The target is a cytochrome oxidase subunit II copper A binding domain-containing protein from Sulfobacillus.

Target sequence: MRYRSSVERLIGSMGVVVTAIPQERTGAGIVKVNGQQWSAVTDYTELIPVGSKVWVSARDHVTLIVVPDLG

Starting nanobody, numbered sequentially: QVQLQESGGGLVQPGGSLRLSCAASGFPFRYSFMYWVRQAPEKGLEWVSTINPPANVKYYKDSVKGRFTVSRDNAKNTLYLQMNSLKPEDAAQYYCAKRSRGSDGSIISVDAVGYRGQGTQVTVSS

Folding the sequences together gives this model.
């Protein structure tokens, strides 16, 4: 815990998609997480539309890698 | 429907090792945070470890850090826990778990756990 940054604590948080996230890292969208907007990409095989719930899977610099909340 | 089936528990002496496995089906395992939790007799459910979907971020309860290693094989939908240097305090029923839809509970606690299997027993006897 002491070696984790505030960025690492964002991992596992829920977000809501503000700008659609293209599939398979083909582009970036925007998610709102903890009241703030972040650039987001996904490895998921389909576009994640606006309004979808996502989980922050990982982070790459200023970009969040997200996965959809599939159940 | 979500299915989680733990295996690999058993009886070991203090200092021994066990490797637990969890076969998962009925949900997109590779996109899910996965958890190990445990429960000793007359105790509440205790969080042990969490691993993110790509398996590059791993969290451990302080008392198991350095002794336990969580891993996953996303091609086989399988979660693992390698337990080394086992202590009597580690004796418990161990459960593989995944988070509930929409849960905002911490990923380093039992609060996010929505589904778990039937568990596998780990017994450490002197």
């Amino acid at each position: 815990m002491r070696y984790r940054s505030s960025v690492e604590r964002l991992i596992g948080s829920m977000g809501v998609v503000v700008t659609a996230i293209p599939q398979e890292r083909t582009g970036a969208g925007i998610v709102k997480v903890n009241g703030q907007q972040w650039s987001a990409v996904t490895d998921y095989t389909e576009l994640i539309p606006v309004g979808s719930k996502v989980w922050v899977s990982a982070r790459d610099h200023v970009t969040l890698i997200v996965v959809p909340d599939l159940g | 429907q979500v299915q989680l089936q733990e295996s690999g528990g058993g009886l070991v002496q203090p200092g021994g090792s066990l490797r637990l496995s969890c076969a998962a089906s009925g949900f997109p395992f590779r996109y899910s945070f996965m958890y190990w939790v445990r429960q000793a007799p007359e105790k509440g459910l205790e969080w042990v470890s969490t691993i993110n979907p790509p398996a590059n971020v791993k969290y451990y309860k302080d008392s198991v850090k350095g002794r336990f290693t969580v891993s996953r094989d996303n091609a086989k939908n399988t979660l693992y826990l390698q337990m080394n240097s086992l202590k009597p305090e580690d004796a418990a029923q161990y459960y593989c778990a995944k988070r509930s839809r929409g849960s905002d509970g911490s990923i380093i606690s039992v609060d996010a756990v929505g589904y778990r299997g039937q568990g596998t027993q780990v017994t450490v006897s002197s």

All structures and binding outcomes here are computed, and none has been measured.

Q: Binder Arg99, in CDR3, hydrogen-bonds to the target's Gly12 backbone and lies against Trp55. Would you keep R99H or drop it?

A: Drop it; predicted binding suffers. No reliable pose emerges, but histidine is probably too short to make both contacts.

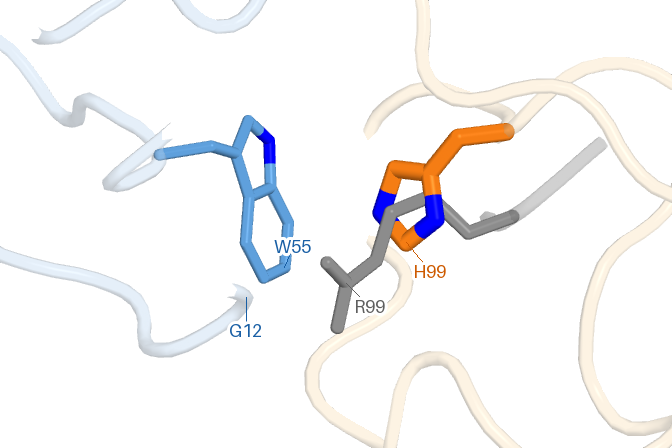
R99H, with the old side chain gray, the new one orange, and target Gly12 and Trp55 blue. Throughout, dashed lines are the polar contacts of just the one model drawn; the description keeps to bonds found in a majority of the models.

Q: Binder Tyr31 rests on target Tyr44 and Val67, Ser100 has no lasting contact, and Ser103 grazes target Trp55. Do Y31G, S100N and S103D together affect binding?

A: They seem to: predicted binding weakens greatly, and the pose is uncertain. Losing the aromatic ring may matter, though this trial cannot separate the edits.

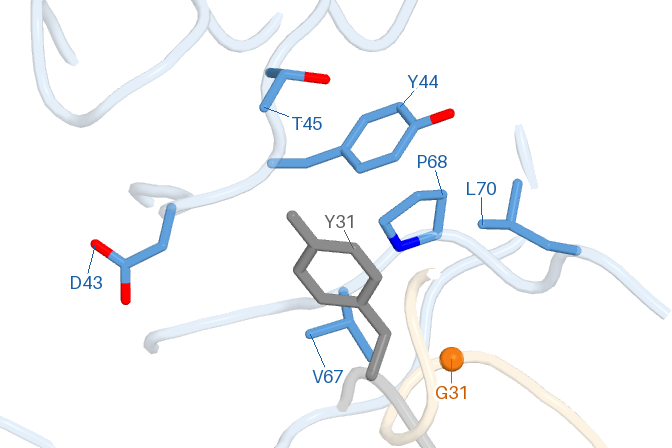
Y31G, near target Tyr44, Val67 and Leu70.

Q: Binder Tyr59, in CDR2, only brushes target Ile11. How does Y59V affect the thermodynamic favourability of binding?

A: It is predicted to go down. There is no dependable pose, and so faint a contact does not explain the loss.

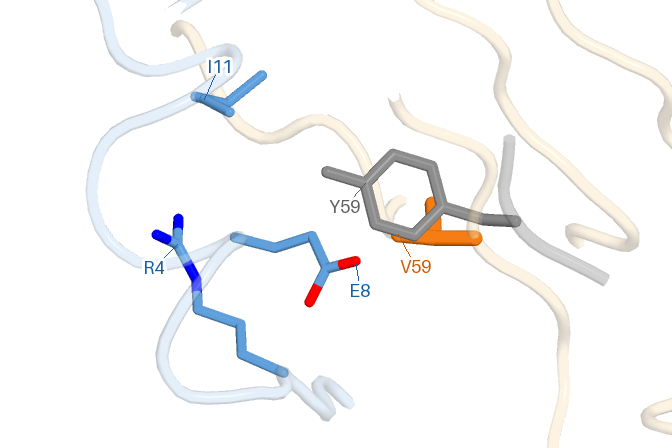
Y59V, near target Arg4, Glu8 and Ile11.

Q: Binder Arg101 leans on target Gly71, the Gly102 backbone hydrogen-bonds to target Asp69, and Ser103 grazes target Trp55. Would you keep R101I, G102L and S103I?

A: Drop them; modelled binding suffers badly, and the binder cannot be placed reliably. Consecutive hydrophobic residues may be ill suited to a loop facing an aspartate.

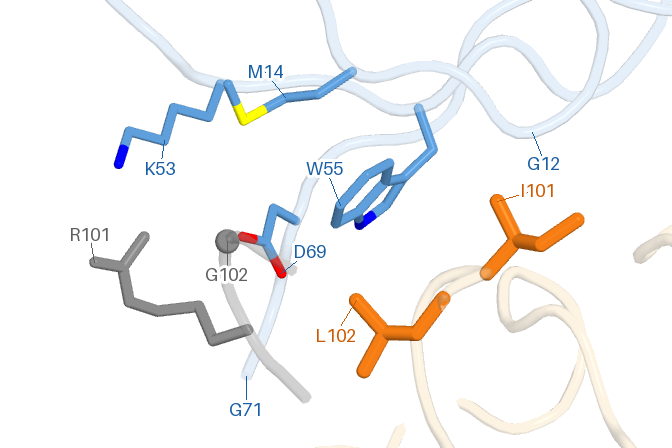
R101I and G102L laid onto the earlier pose, near target Trp55, Asp69 and Gly71.

Q: Binder Pro54, in CDR2, just reaches target Ser57. Does P54F affect binding?

A: It seems to: predicted binding improves, making this the best design so far. Phe54 lies against target Asp43 and Val67, so the larger ring probably covers surface that proline leaves open.

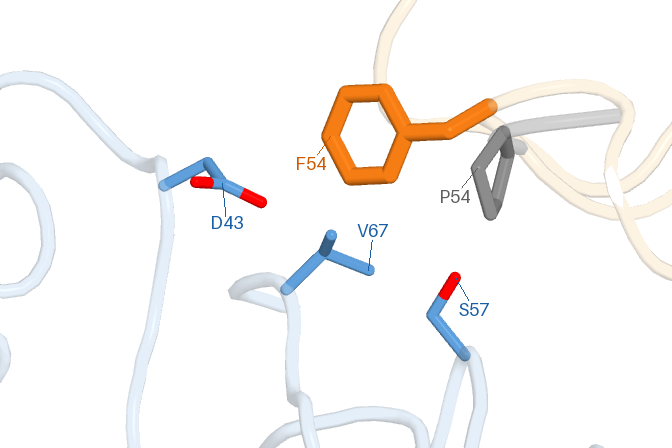
P54F, near target Asp43, Ser57 and Val67.

Q: Binder Phe54 now meets target Asp43 and Val67, Asn56 brushes target Ala58, and Asp104 has no stable partner. How does favourability respond to F54Y, N56D and D104E?

A: Computed favourability rises sharply, and these edits are carried forward in the best design so far. Tyr54 retains target Asp43, Asp56 still brushes Ala58, and Glu104 reaches target Met14, plausibly through its extra methylene. Binder Asn52 also gains a hydrogen bond to target Ser57. No edit can take sole credit.

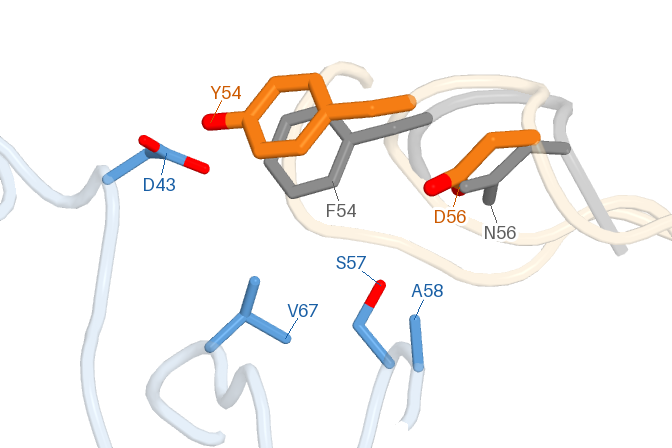
F54Y and N56D, near target Asp43, Ser57, Ala58 and Val67.

Q: Binder Arg99 holds target Gly12 and Trp55, Gly102 bonds to target Asp69, and Ser103 skims target Met14 and Trp55. Would you keep R99L, G102R and S103I?

A: Drop them; predicted binding suffers greatly. The binder shifts, Leu99 only grazes Trp55, and Ile103 finds no partner. Arg102 hydrogen-bonds to target Ser13 and the Arg9 backbone, apparently a poor exchange for the original anchors.

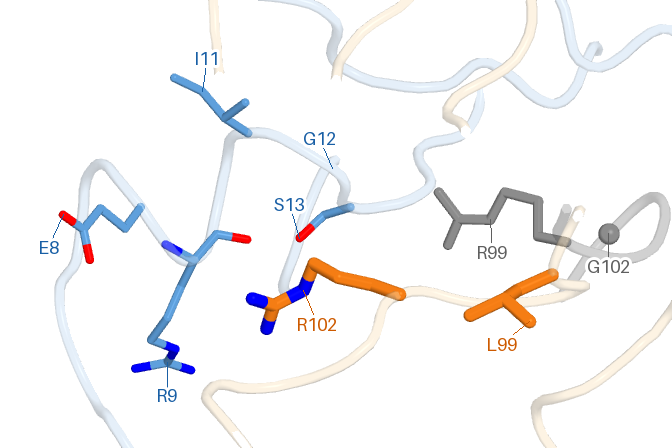
G102R and R99L, with the old binder laid onto the new pose, near target Arg9, Gly12 and Ser13.

Q: Binder Ile107, in CDR3, sits against target Ile11 and Gly12. Does I107P affect binding?

A: It seems to: modelled binding weakens sharply. Pro107 retains only Gly12, and binder Glu104 leaves target Met14. Despite new contacts from CDR2, proline probably costs hydrophobic packing and constrains the loop.

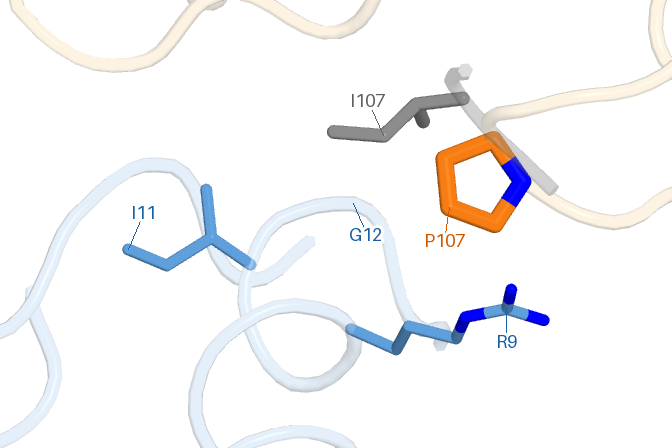
I107P, near target Arg9, Ile11 and Gly12.

Q: Binder Arg99 spans the target's Gly12 backbone and Trp55. What does R99G do to favourability?

A: It is predicted to fall steeply, with no trustworthy pose. Glycine has no side chain, so presumably both interactions go.

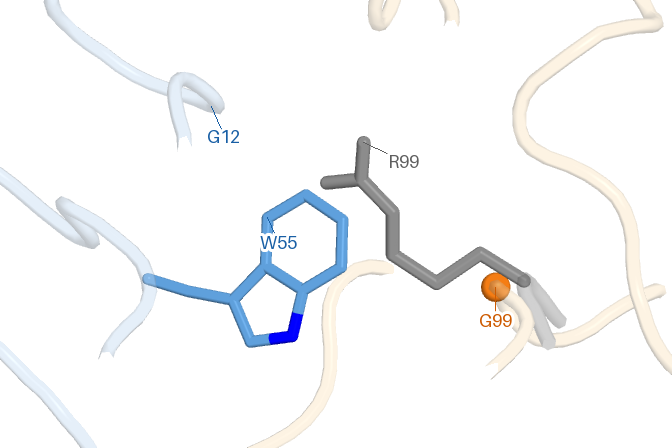
R99G, near target Gly12 and Trp55.

Q: Binder Ser32 brushes target Gly71, Arg99 holds target Gly12 and Trp55, and Glu104 rests on target Met14. Would you keep S32R, R99K and E104T?

A: Drop them; expected binding suffers heavily. Arg32 bonds to the backbone of target Leu70 and Gly71, but Lys99 loses the Gly12 bond and only skims Trp55, while Thr104 scarcely meets Met14. Positive charge alone may not suffice at 99, though the other edits cloud that inference.

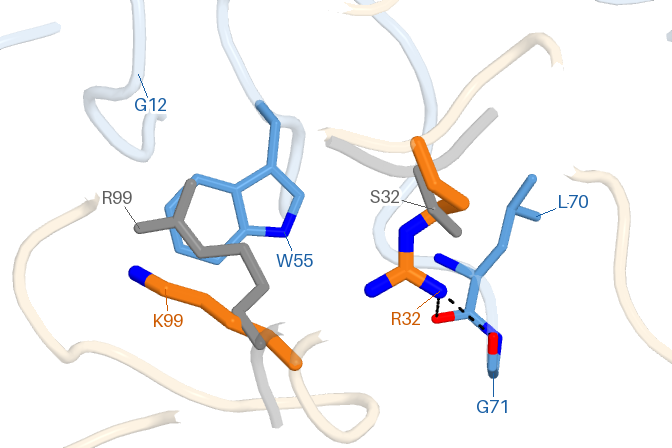
S32R and R99K, near target Gly12, Trp55, Leu70 and Gly71.

Q: Binder Phe33 covers target Ile11, Gly12, Val56 and Ser57, Pro53 meets target Ser57 and Val67, and Ser100 grazes target Trp55. Do F33L, P53A and S100P affect binding?

A: They seem to: predicted binding is far weaker, and the pose is unresolved. Reduced packing and altered loop shapes could each contribute.

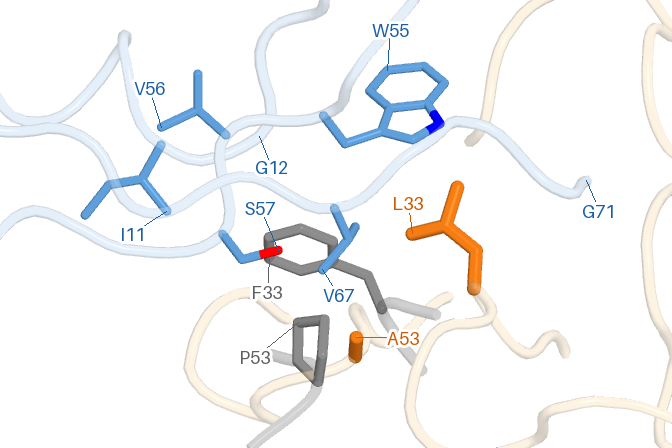
F33L and P53A, near target Ile11, Val56, Ser57 and Val67.

Q: Binder Asn52 hydrogen-bonds to both the backbone and side chain of target Ser57. How does N52Q affect favourability?

A: Computed favourability drops a long way, and no convincing pose is found. Glutamine offers the same amide, but its extra length probably spoils the bonding geometry.

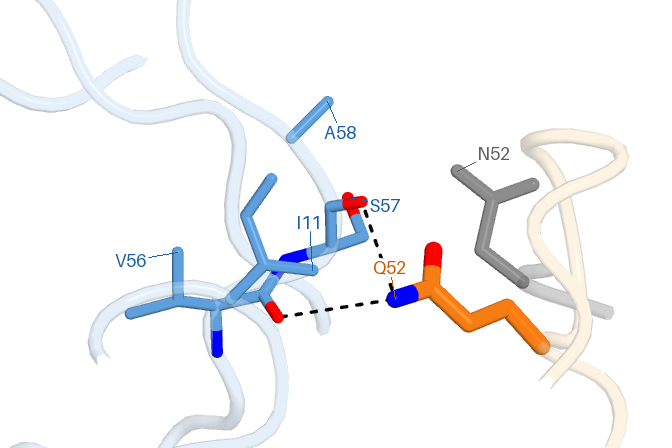
N52Q, near target Val56, Ser57 and Ala58.

Q: Binder Glu104 lies against target Met14. Would you keep E104M?

A: Drop it; predicted binding suffers. Met104 still lies against Met14, so the contacts leave this loss unexplained.

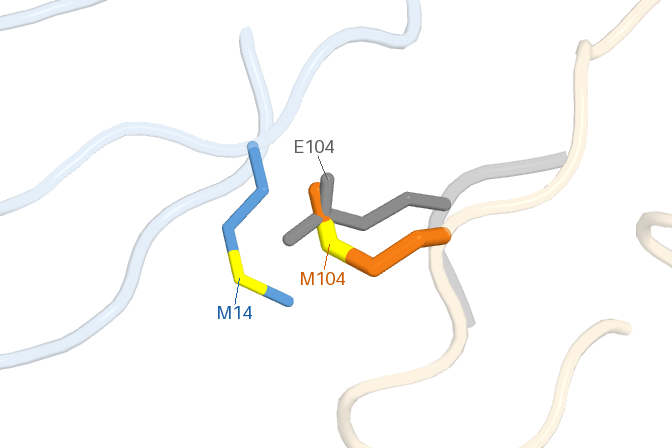
E104M, beside target Met14.

Q: Binder Tyr59 brushes target Ile11, Arg101 leans on target Asp69 and Gly71, and Ile108 has no lasting contact. Do Y59H, R101G and I108W affect binding?

A: They seem to: modelled binding weakens greatly. His59 loses contact, Gly101 bonds backbone to backbone with target Leu70, and Trp108 engages target Ile11 and Gly12. The binder moves, pulling its Phe33 off target Ile11 and Val56, which may outweigh those gains.

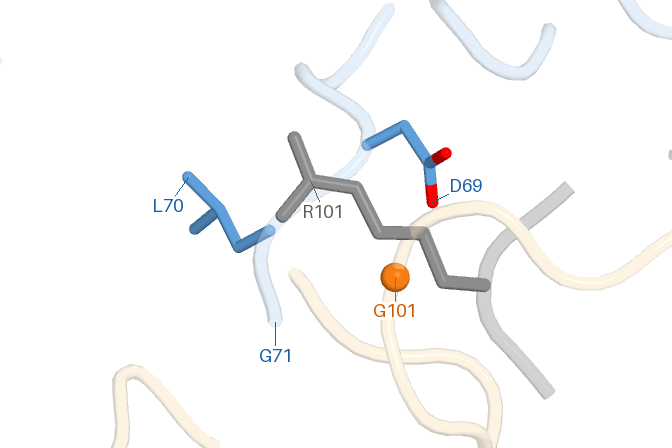
R101G, near target Asp69, Leu70 and Gly71.

Q: Binder Pro28 rests on target Leu70, Arg99 holds target Gly12 and Trp55, and Ser103 skims target Met14 and Trp55. How does favourability change with P28Q, R99T and S103G?

A: It is predicted to fall sharply. In an altered pose, Gln28 keeps Leu70 and Gly103 skims Trp55, but Thr99 merely brushes target Gly71. Losing arginine is a likely contributor, given the single edits at 99.

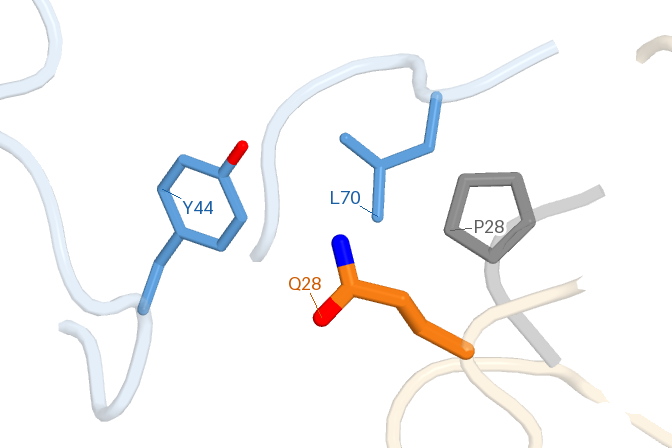
P28Q, near target Tyr44 and Leu70.

Q: Binder Gly102 hydrogen-bonds through its backbone to target Asp69. Does G102M affect binding?

A: It seems to: predicted binding is much weaker. Met102 spreads over target Met14, Lys53, Val54, Trp55 and Asp69, but the hydrogen bond disappears and binder Glu104 loses Met14. A side chain here probably keeps the loop from seating closely.

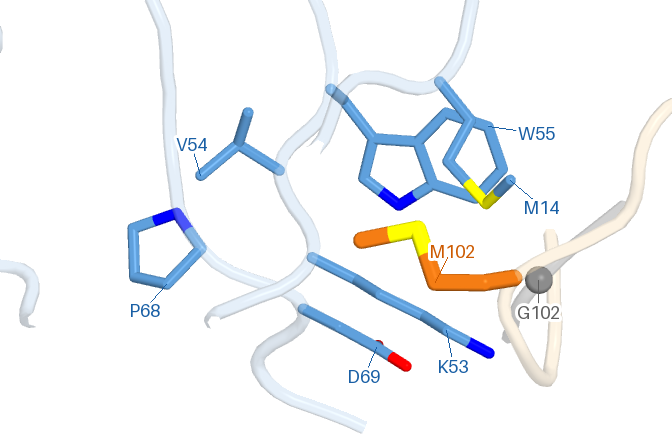
G102M, near target Met14, Trp55 and Asp69.

Q: Binder Asn52 bonds to target Ser57, Pro53 meets target Ser57 and Val67, and Gly102 bonds to target Asp69. Would you keep N52S, P53F and G102E?

A: Drop them; computed binding suffers severely. The binder repositions, with Phe53 on target Val67 and Leu70, while Ser52 and Glu102 lack stable partners. The lost hydrogen bonds probably matter, as may binder Tyr31 leaving target Tyr44 and Val67.

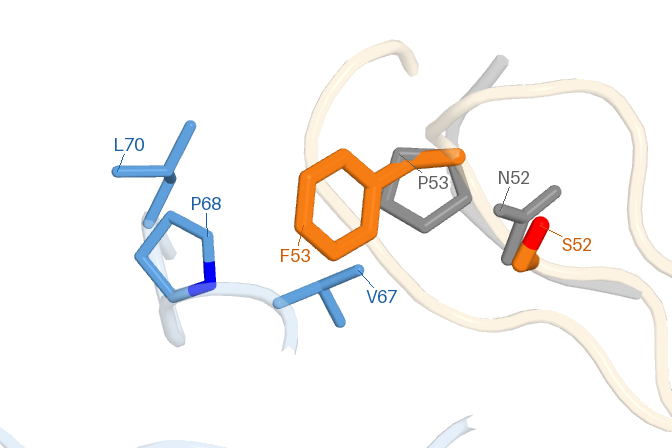
P53F and N52S, with the old binder laid onto the new pose, near target Val67, Pro68 and Leu70.

The best design overall differs from the start by P54Y, N56D and D104E. It is predicted to bind far better, with moderate confidence in its modelled interface.

Final sequence: QVQLQESGGGLVQPGGSLRLSCAASGFPFRYSFMYWVRQAPEKGLEWVSTINPYADVKYYKDSVKGRFTVSRDNAKNTLYLQMNSLKPEDAAQYYCAKRSRGSEGSIISVDAVGYRGQGTQVTVSS

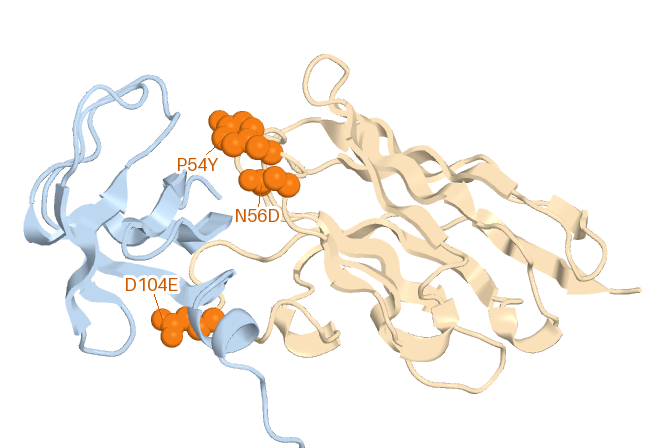
The final complex, with the target pale blue, the binder pale orange, and side chains that differ from the start as orange spheres.

Against this target, the predictions favour precisely placed hydrogen bonds: binder Asn52 to target Ser57, Arg99 to the target's Gly12 backbone while lying against Trp55, and the Gly102 backbone to target Asp69. Around these, they favour retaining aromatic binder residues at 31 and 33 and a hydrophobic isoleucine at 107, over the target's Tyr44, Val67 and Ile11 surfaces. They reward an aromatic ring at binder position 54, beside target Asp43, especially tyrosine in combination with Asp56 and a Glu104 that reaches target Met14.

They disfavour replacing binder Arg99, resizing Asn52, adding bulk at Gly102, or putting proline at 107. New contacts gained at the expense of these anchors repeatedly come with weaker predicted binding.